# Fitting a minibinder to the loops of amicyanin

A surface that mixes greasy side chains with histidines and acidic groups poses a chemical problem: a binder must cover the nonpolar parts without stranding polar atoms away from water. Here a helical, 63-residue minibinder meets such a site on amicyanin from Pseudomonadota. All structures are predicted, and every binding outcome is computed from them rather than measured.

Target sequence: MNITLIRQCARQLAIALAIKGLVGAMPSACAEEPAQQVAAVSAPVVSIDNFAFNKDTLTVPAGTKVTWTNHDDMLHTIVDETKSFKSDPLDSGDSFSHVFDKPGTYKYFCSLHPHMTGTIIVQ

Starting binder: DDDEKFFRIFAKALKKSPALRAKYLEQIEKTGKAPKNRADFLEFMRENRAEFEEEIREIMKDD

Computed backbone of the complex, before any changes:
Amino acid sequence: MNITLIRQCARQLAIALAIKGLVGAMPSACAEEPAQQVAAVSAPVVSIDNFAFNKDTLTVPAGTKVTWTNHDDMLHTIVDETKSFKSDPLDSGDSFSHVFDKPGTYKYFCSLHPHMTGTIIVQ
Amino acid sequence: DDDEKFFRIFAKALKKSPALRAKYLEQIEKTGKAPKNRADFLEFMRENRAEFEEEIREIMKDD
Repeated sequence: MNITLIRQCARQLAIALAIKGLVGAMPSACAEEPAQQVAAVSAPVVSIDNFAFNKDTLTVPAGTKVTWTNHDDMLHTIVDETKSFKSDPLDSGDSFSHVFDKPGTYKYFCSLHPHMTGTIIVQ
Repeated sequence: DDDEKFFRIFAKALKKSPALRAKYLEQIEKTGKAPKNRADFLEFMRENRAEFEEEIREIMKDD
């Protein structure tokens, strides 16, 4: 229903006009809507390869979805030290995602290989 | 090769069985040797194969 978009632009002159007959013709979508949903920045991916996370520390804005992808032949997990998130076991090629809504520092590890650690800093 | 085949079977059994995952961690703690890369894991398997082989065989017998 976009025919009325043109009429939105005429609004800039409305002060002069007592536009009382035009009530039903004012959808407010004259290309002014810069996205009420701001697209998230990128969706970063942490790769697991050779028993290591390819990013030891990753800093992201709040609201960011972080994805882990396992490229090893071996099973790995993603477990937060405070247990605020925990993946199922990830086989080769599997992925796990988590959205970080609250600012903070989240240290995580692989529960099968505890030397494999990483940090997400949410700002 | 036989080590590579067993490696894949071990990884699949670990996915299927929480009990095997717990035993794997217990063995790591008992020996004090956590694998830090693929080569370490292959050595871990060779040194500890007897501890896991029967249970893995039971987990995977339907596959």

Each variant is built on, and compared with, the best design so far, called the incumbent. Residues belong to the binder unless marked as the target's.

## Helix 2 and its neighbours

Q: Does the I28->Q variant gain or lose affinity for the target?

A: It gains predicted affinity and becomes the incumbent. On helix 2, I28 only grazes target L112, whereas glutamine hydrogen-bonds to that residue's backbone, and L25 picks up target P114. An amide plausibly helps by pairing with a backbone group that isoleucine cannot satisfy.

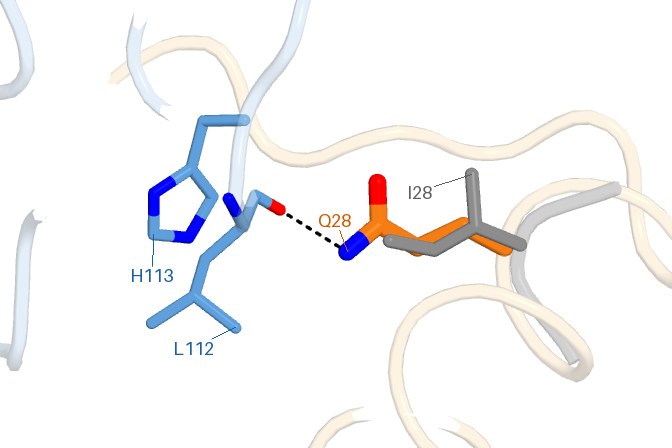
I28->Q beside target L112 and H113, with the old side chain gray, the new one orange and target residues blue. Only one of the repeated predictions is pictured each time, with dashes for its possible hydrogen bonds; some don't hold up in repeat predictions, and the text doesn't count them.

Q: Does L25->K help or harm binding?

A: Neither, really, in the prediction, so L25 stays. This helix 2 leucine lies against target S111, L112 and P114. Lysine keeps only target L112, while L14 gains target L75. Lysine's hydrocarbon stem may partly stand in for leucine.

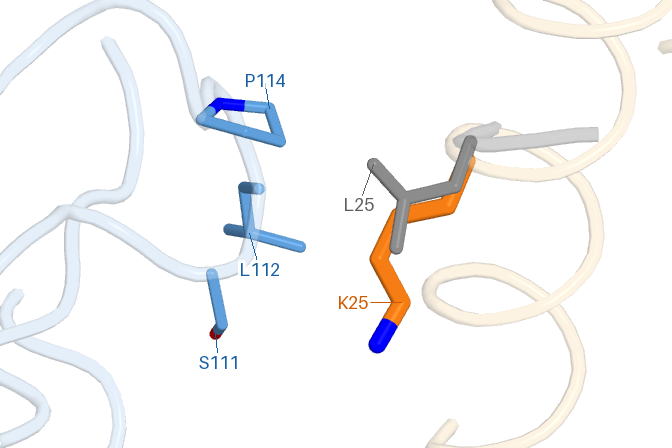
L25->K with target S111, L112 and P114.

Q: Which binds more tightly, the incumbent or the variant with Y24->T and K36->N?

A: The incumbent, by a wide predicted margin, and it stays. Its Y24, on helix 2, rests on target L112 and H113 and hydrogen-bonds to the latter, while loop residue K36 meets target H115. Both replacements shorten the reach, but the variant cannot be placed reliably, so its contacts are unknown and neither takes the blame alone.

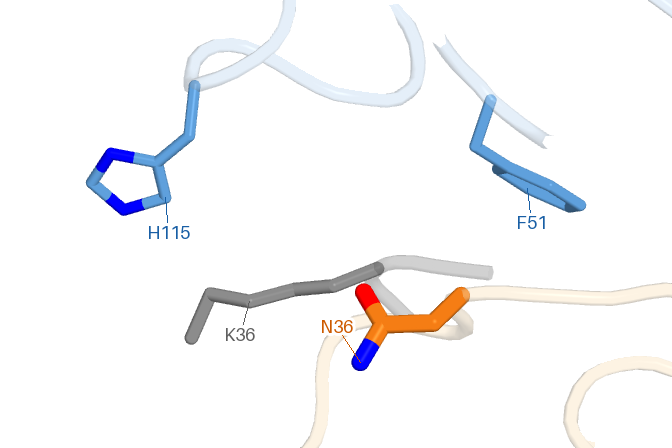
K36->N with target F51 and H115.

Q: What is the binding consequence of Q28->F with K36->Y?

A: None, as modelled, and neither is kept. Phenylalanine gives up the hydrogen bond to the target L112 backbone, while tyrosine lies on target H115 as lysine does. P35 gains target F51, and R21 loses target P89. The glutamine's bond appears dispensable, or is compensated here.

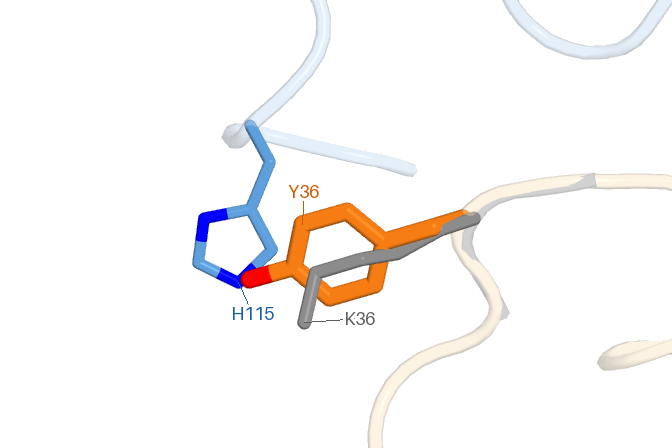
K36->Y with target H115.

Q: Would the variant with Y24->L and R38->L bind less well than the incumbent?

A: Yes, far less well by prediction, and it is dropped. Leucine can reproduce neither Y24's hydrogen bond to target H113 nor the salt bridge from R38, on helix 3, to target D73. Lost polar pairing is a plausible cause, but the variant has no trustworthy placement, and the two effects are entangled.

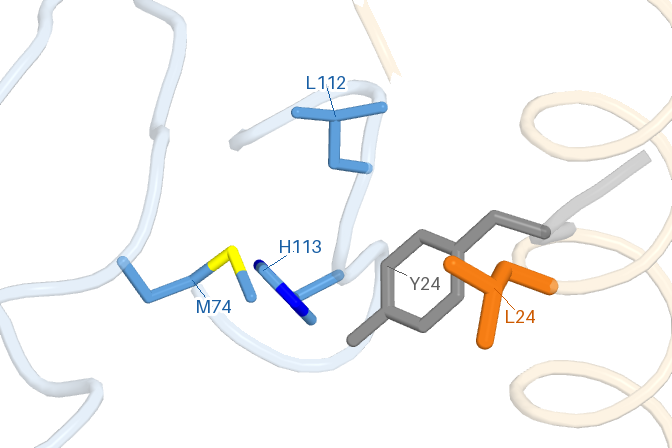
Y24->L, laid onto the earlier design's pose, with target M74, L112 and H113.

## Around target M74 and H115

Q: Should I prioritize L14->V with A34->F when choosing binders to make?

A: Yes; predicted binding rises, and both carry forward. Position 14, on helix 1, shifts from target M74 to target L75. In the loop, phenylalanine covers target H115, which alanine scarcely reaches. K15 gains a salt bridge to target D91 and Y24 meets target M74, although F7 and L25 lose some packing. The larger ring may help, but its share is not isolated.

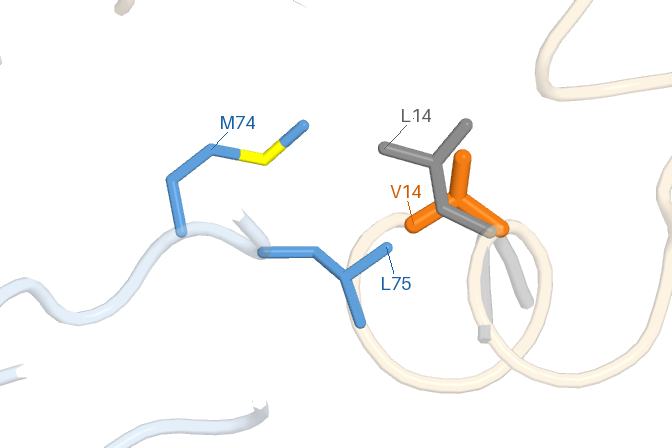
L14->V with target M74 and L75.

Q: Does the variant with A11->Y, V14->L and K36->Y gain or lose affinity?

A: Neither; computed affinity is about unchanged, and the incumbent stands. On helix 1, tyrosine turns A11's marginal contact into packing on target D73, M74, L75 and D91, with hydrogen bonds to target D91 and the target S92 backbone. However, position 14 loosens from target L75, position 36 loses a hydrogen bond to target H115, and F10, R38 and F41 shed contacts. Gains and losses may cancel.

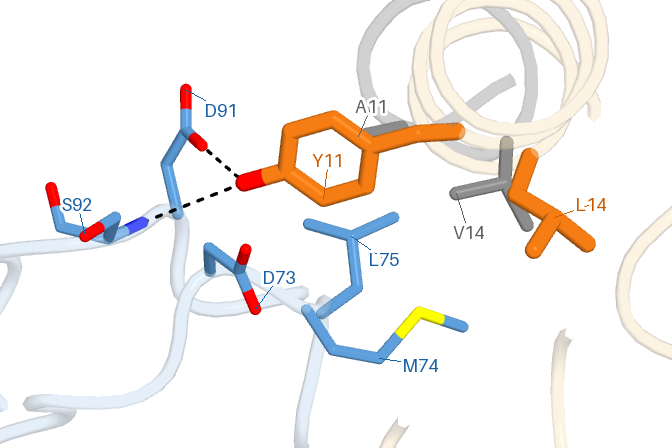
A11->Y and V14->L with target D73, M74, L75, D91 and S92.

Q: Do P18->A, K36->R and F41->M together help or harm binding?

A: They are predicted to help, and all are kept. Position 18, on helix 2, has no lasting target contact either way. Arginine preserves lysine's packing and hydrogen bond with target H115, and methionine, on helix 3, preserves phenylalanine's packing on target F51 and M74. F7 regains target D73 and M74, but the replaced residues' own contacts do not explain the gain.

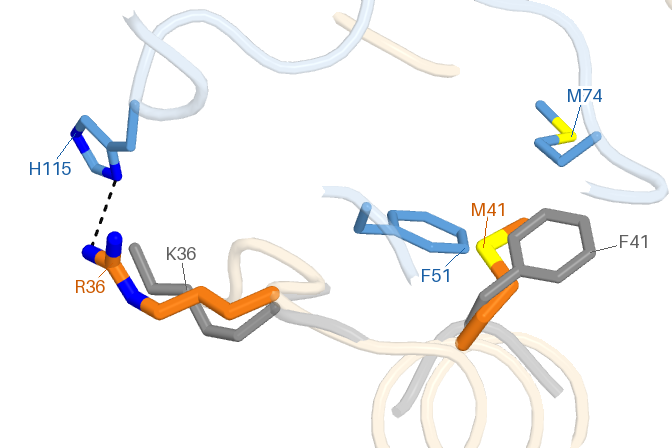
K36->R and F41->M with target F51, M74 and H115.

Q: Which binds more tightly, the F7->Y variant or the incumbent?

A: Neither; they look equivalent in the model, so the incumbent stays. Either ring on helix 1 sits against target D73 and M74. The hydroxyl adds a hydrogen bond to target D73, perhaps offset by M41 losing target M74.

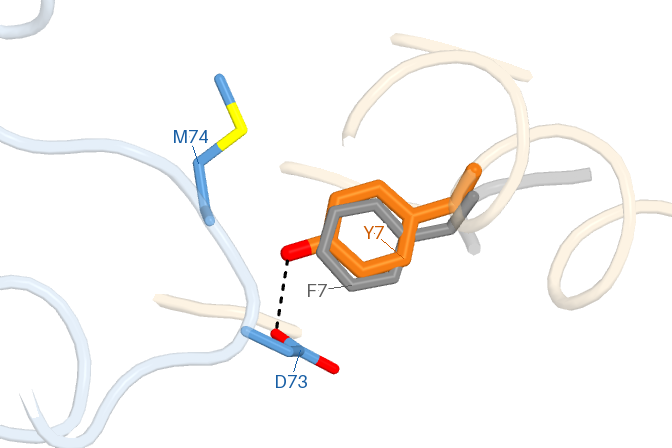
F7->Y with target D73 and M74.

## The edge by target L112

Q: What do L25->V and N37->S do to binding?

A: Improvement, by prediction, and both join the incumbent. L25 touches target P114, whereas the shorter, branched valine settles on target L112. Loop position 37 only brushes target N50 and F51, before and after. E4 also ceases to sit near target D73, so reduced repulsion between acids may contribute.

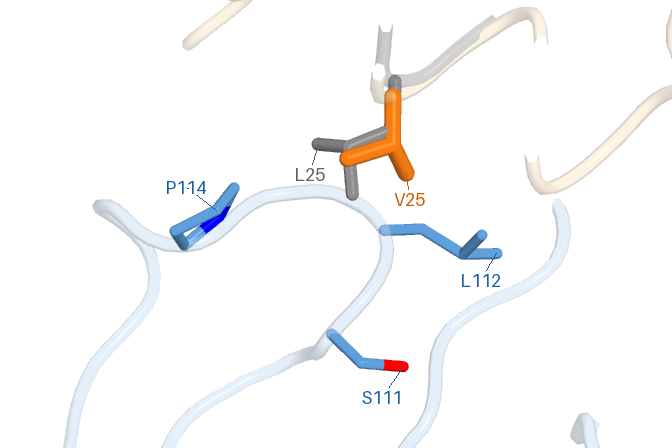
L25->V with target S111, L112 and P114.

## Helices 1 and 3 around target D73

Q: Would the variant with F7->Y, A11->S and V14->M bind less well than the incumbent?

A: No, it is expected to bind better, and it takes over. Y7 adds a hydrogen bond to target D73. Where alanine hardly makes contact, S11 meets target M74 and hydrogen-bonds to the target L75 backbone. Position 14 keeps target L75 but loses target M74, as F10 and Y24 also do, and K15 gains a salt bridge to target D94. Since F7->Y alone is neutral, the gain probably involves its companions.

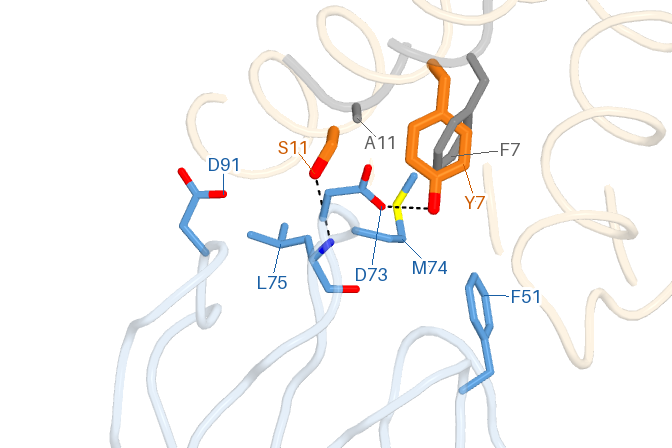
F7->Y and A11->S with target F51, D73, M74, L75 and D91.

Q: Should I prioritize Y7->M?

A: There is no particular reason to; predicted binding holds level, and Y7 stays. Methionine keeps target M74 but releases target D73. Meanwhile target D91 trades K15 for a hydrogen bond with S11 and a salt bridge with K12. The tyrosine's hydrogen bond seems replaceable.

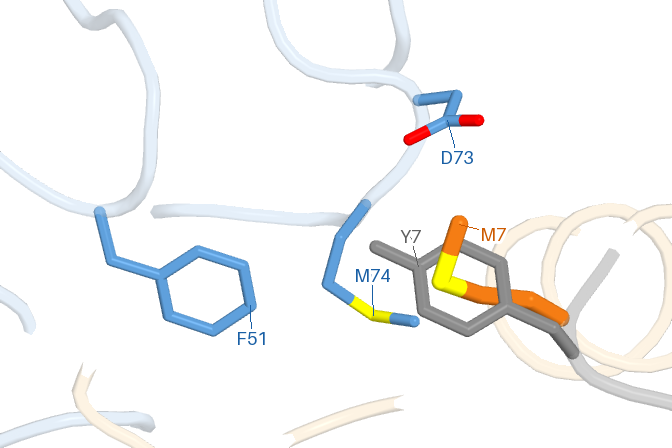
Y7->M with target F51, D73 and M74.

Q: Does the variant with E26->A, F34->Y and R38->K gain or lose affinity?

A: Neither, as computed, and none is kept. Position 26, on helix 2, stays out of steady contact. Y34 reaches target H115, which F34 no longer reliably touches. Lysine retains arginine's salt bridge to target D73 and backbone hydrogen bond to target N50, suggesting that either cation serves. Elsewhere, E4 nears target D73 and K15 loses its bridge to target D91.

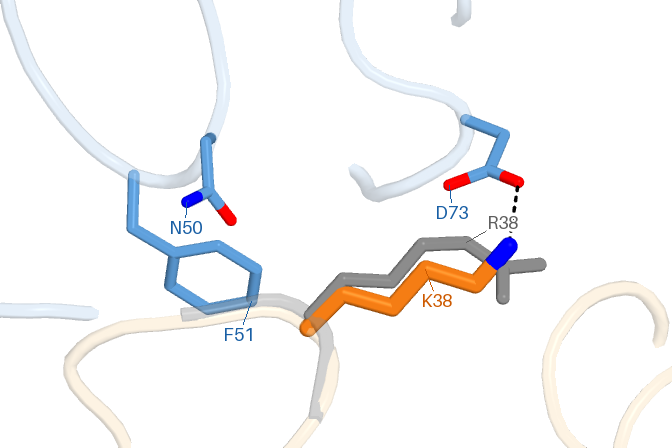
R38->K with target N50, F51 and D73.

Q: Do S37->R, R38->Y and M45->F help or harm binding?

A: They harm predicted binding greatly and are discarded. Position 37 remains peripheral, and F45, on helix 3, engages target M74 more fully than methionine does. Y38 keeps the backbone hydrogen bond to target N50, but target D73 loses both its salt bridge and its hydrogen bond from Y7. The missing charge is a suspect, though this variant cannot single it out.

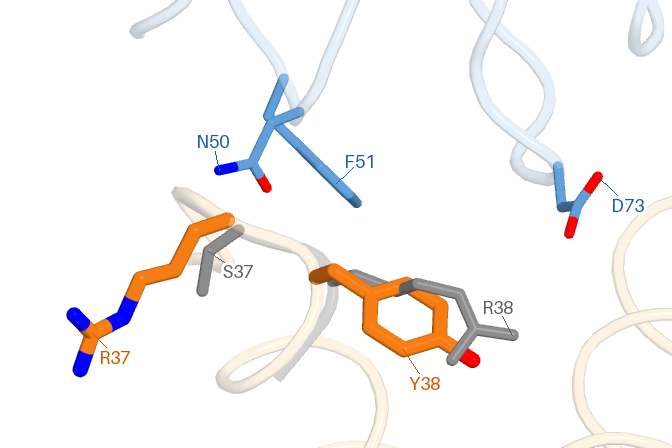
R38->Y and S37->R with target N50, F51 and D73.

Q: Which binds more tightly, the incumbent or the variant with Y7->R and M14->Y?

A: The incumbent, by far in the prediction, so it remains. R7 forms a salt bridge with target D73 but abandons tyrosine's packing, while Y14 extends from target L75 to target L112. S11 loses its hold on target M74 and L75, and K15 its bridge to target D94. The pair may disturb how helix 1 sits.

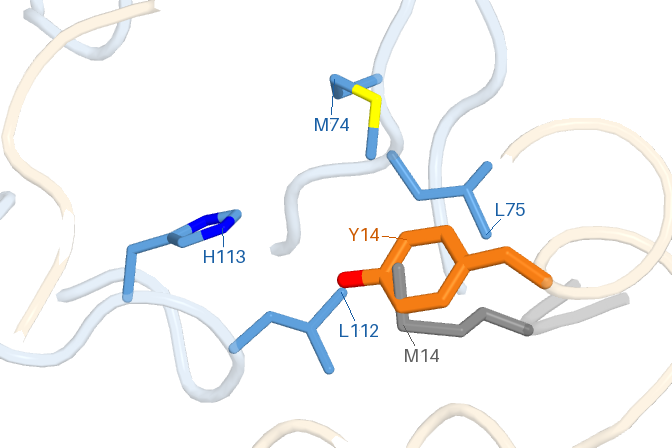
M14->Y with target M74, L75, L112 and H113.

Q: What is the binding consequence of R38->Y alone?

A: Decline, predicted to be large, so R38 stays. The backbone hydrogen bond to target N50 survives, but the salt bridge and Y7's hydrogen bond to target D73 vanish. S11 gains a bond to that aspartate's backbone, and M14 slides from target L75 to target M74. Given that lysine is tolerated, positive charge at position 38 probably matters.

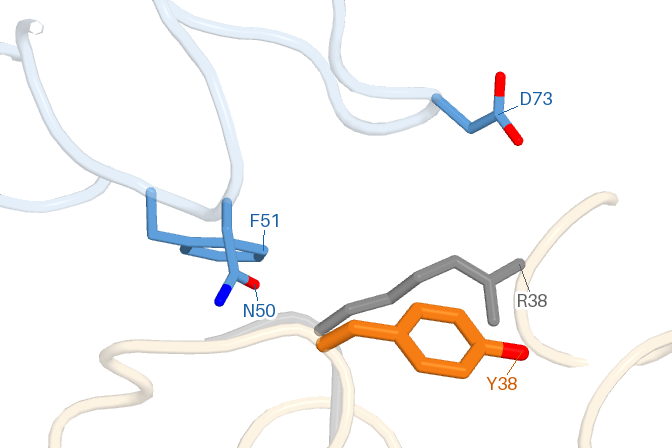
R38->Y with target N50, F51 and D73.

## The whole interface

The best design overall is the incumbent formed by F7->Y, A11->S and V14->M. It also carries P18->A, L25->V, I28->Q, A34->F, K36->R, N37->S and F41->M. Its interface is confidently modelled, and its predicted binding is far better than the starting binder's.

Final binder: DDDEKFYRIFSKAMKKSAALRAKYVEQQEKTGKFPRSRADMLEFMRENRAEFEEEIREIMKDD

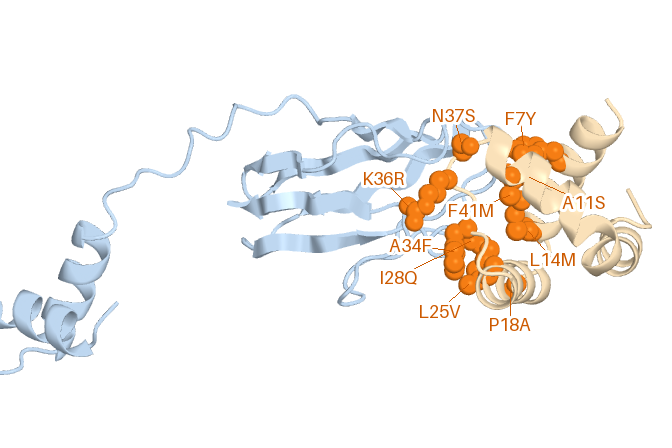
The final complex, with the target pale blue, the binder pale orange and side chains that differ from the start as orange spheres.

The predictions favor a cation at binder position 38, facing target D73. They also favor keeping Y24 against target L112 and H113, although that evidence comes only from paired replacements. Nearby, compact V25 and hydrogen-bonding Q28 suit target L112, while a long or aromatic side chain at 36 covers target H115.

Around target F51, M74 and L75, the favored arrangement has flexible nonpolar methionines at 14 and 41, a small polar residue at 11, and phenylalanine, tyrosine or methionine at 7. K15 pairs with target D91 and D94.

The predictions argue against removing the charge at 38, against shrinking Y24 along with position 36 or 38, and against combining arginine at 7 with tyrosine at 14. Extra contacts bring no assured benefit when existing ones are lost in exchange.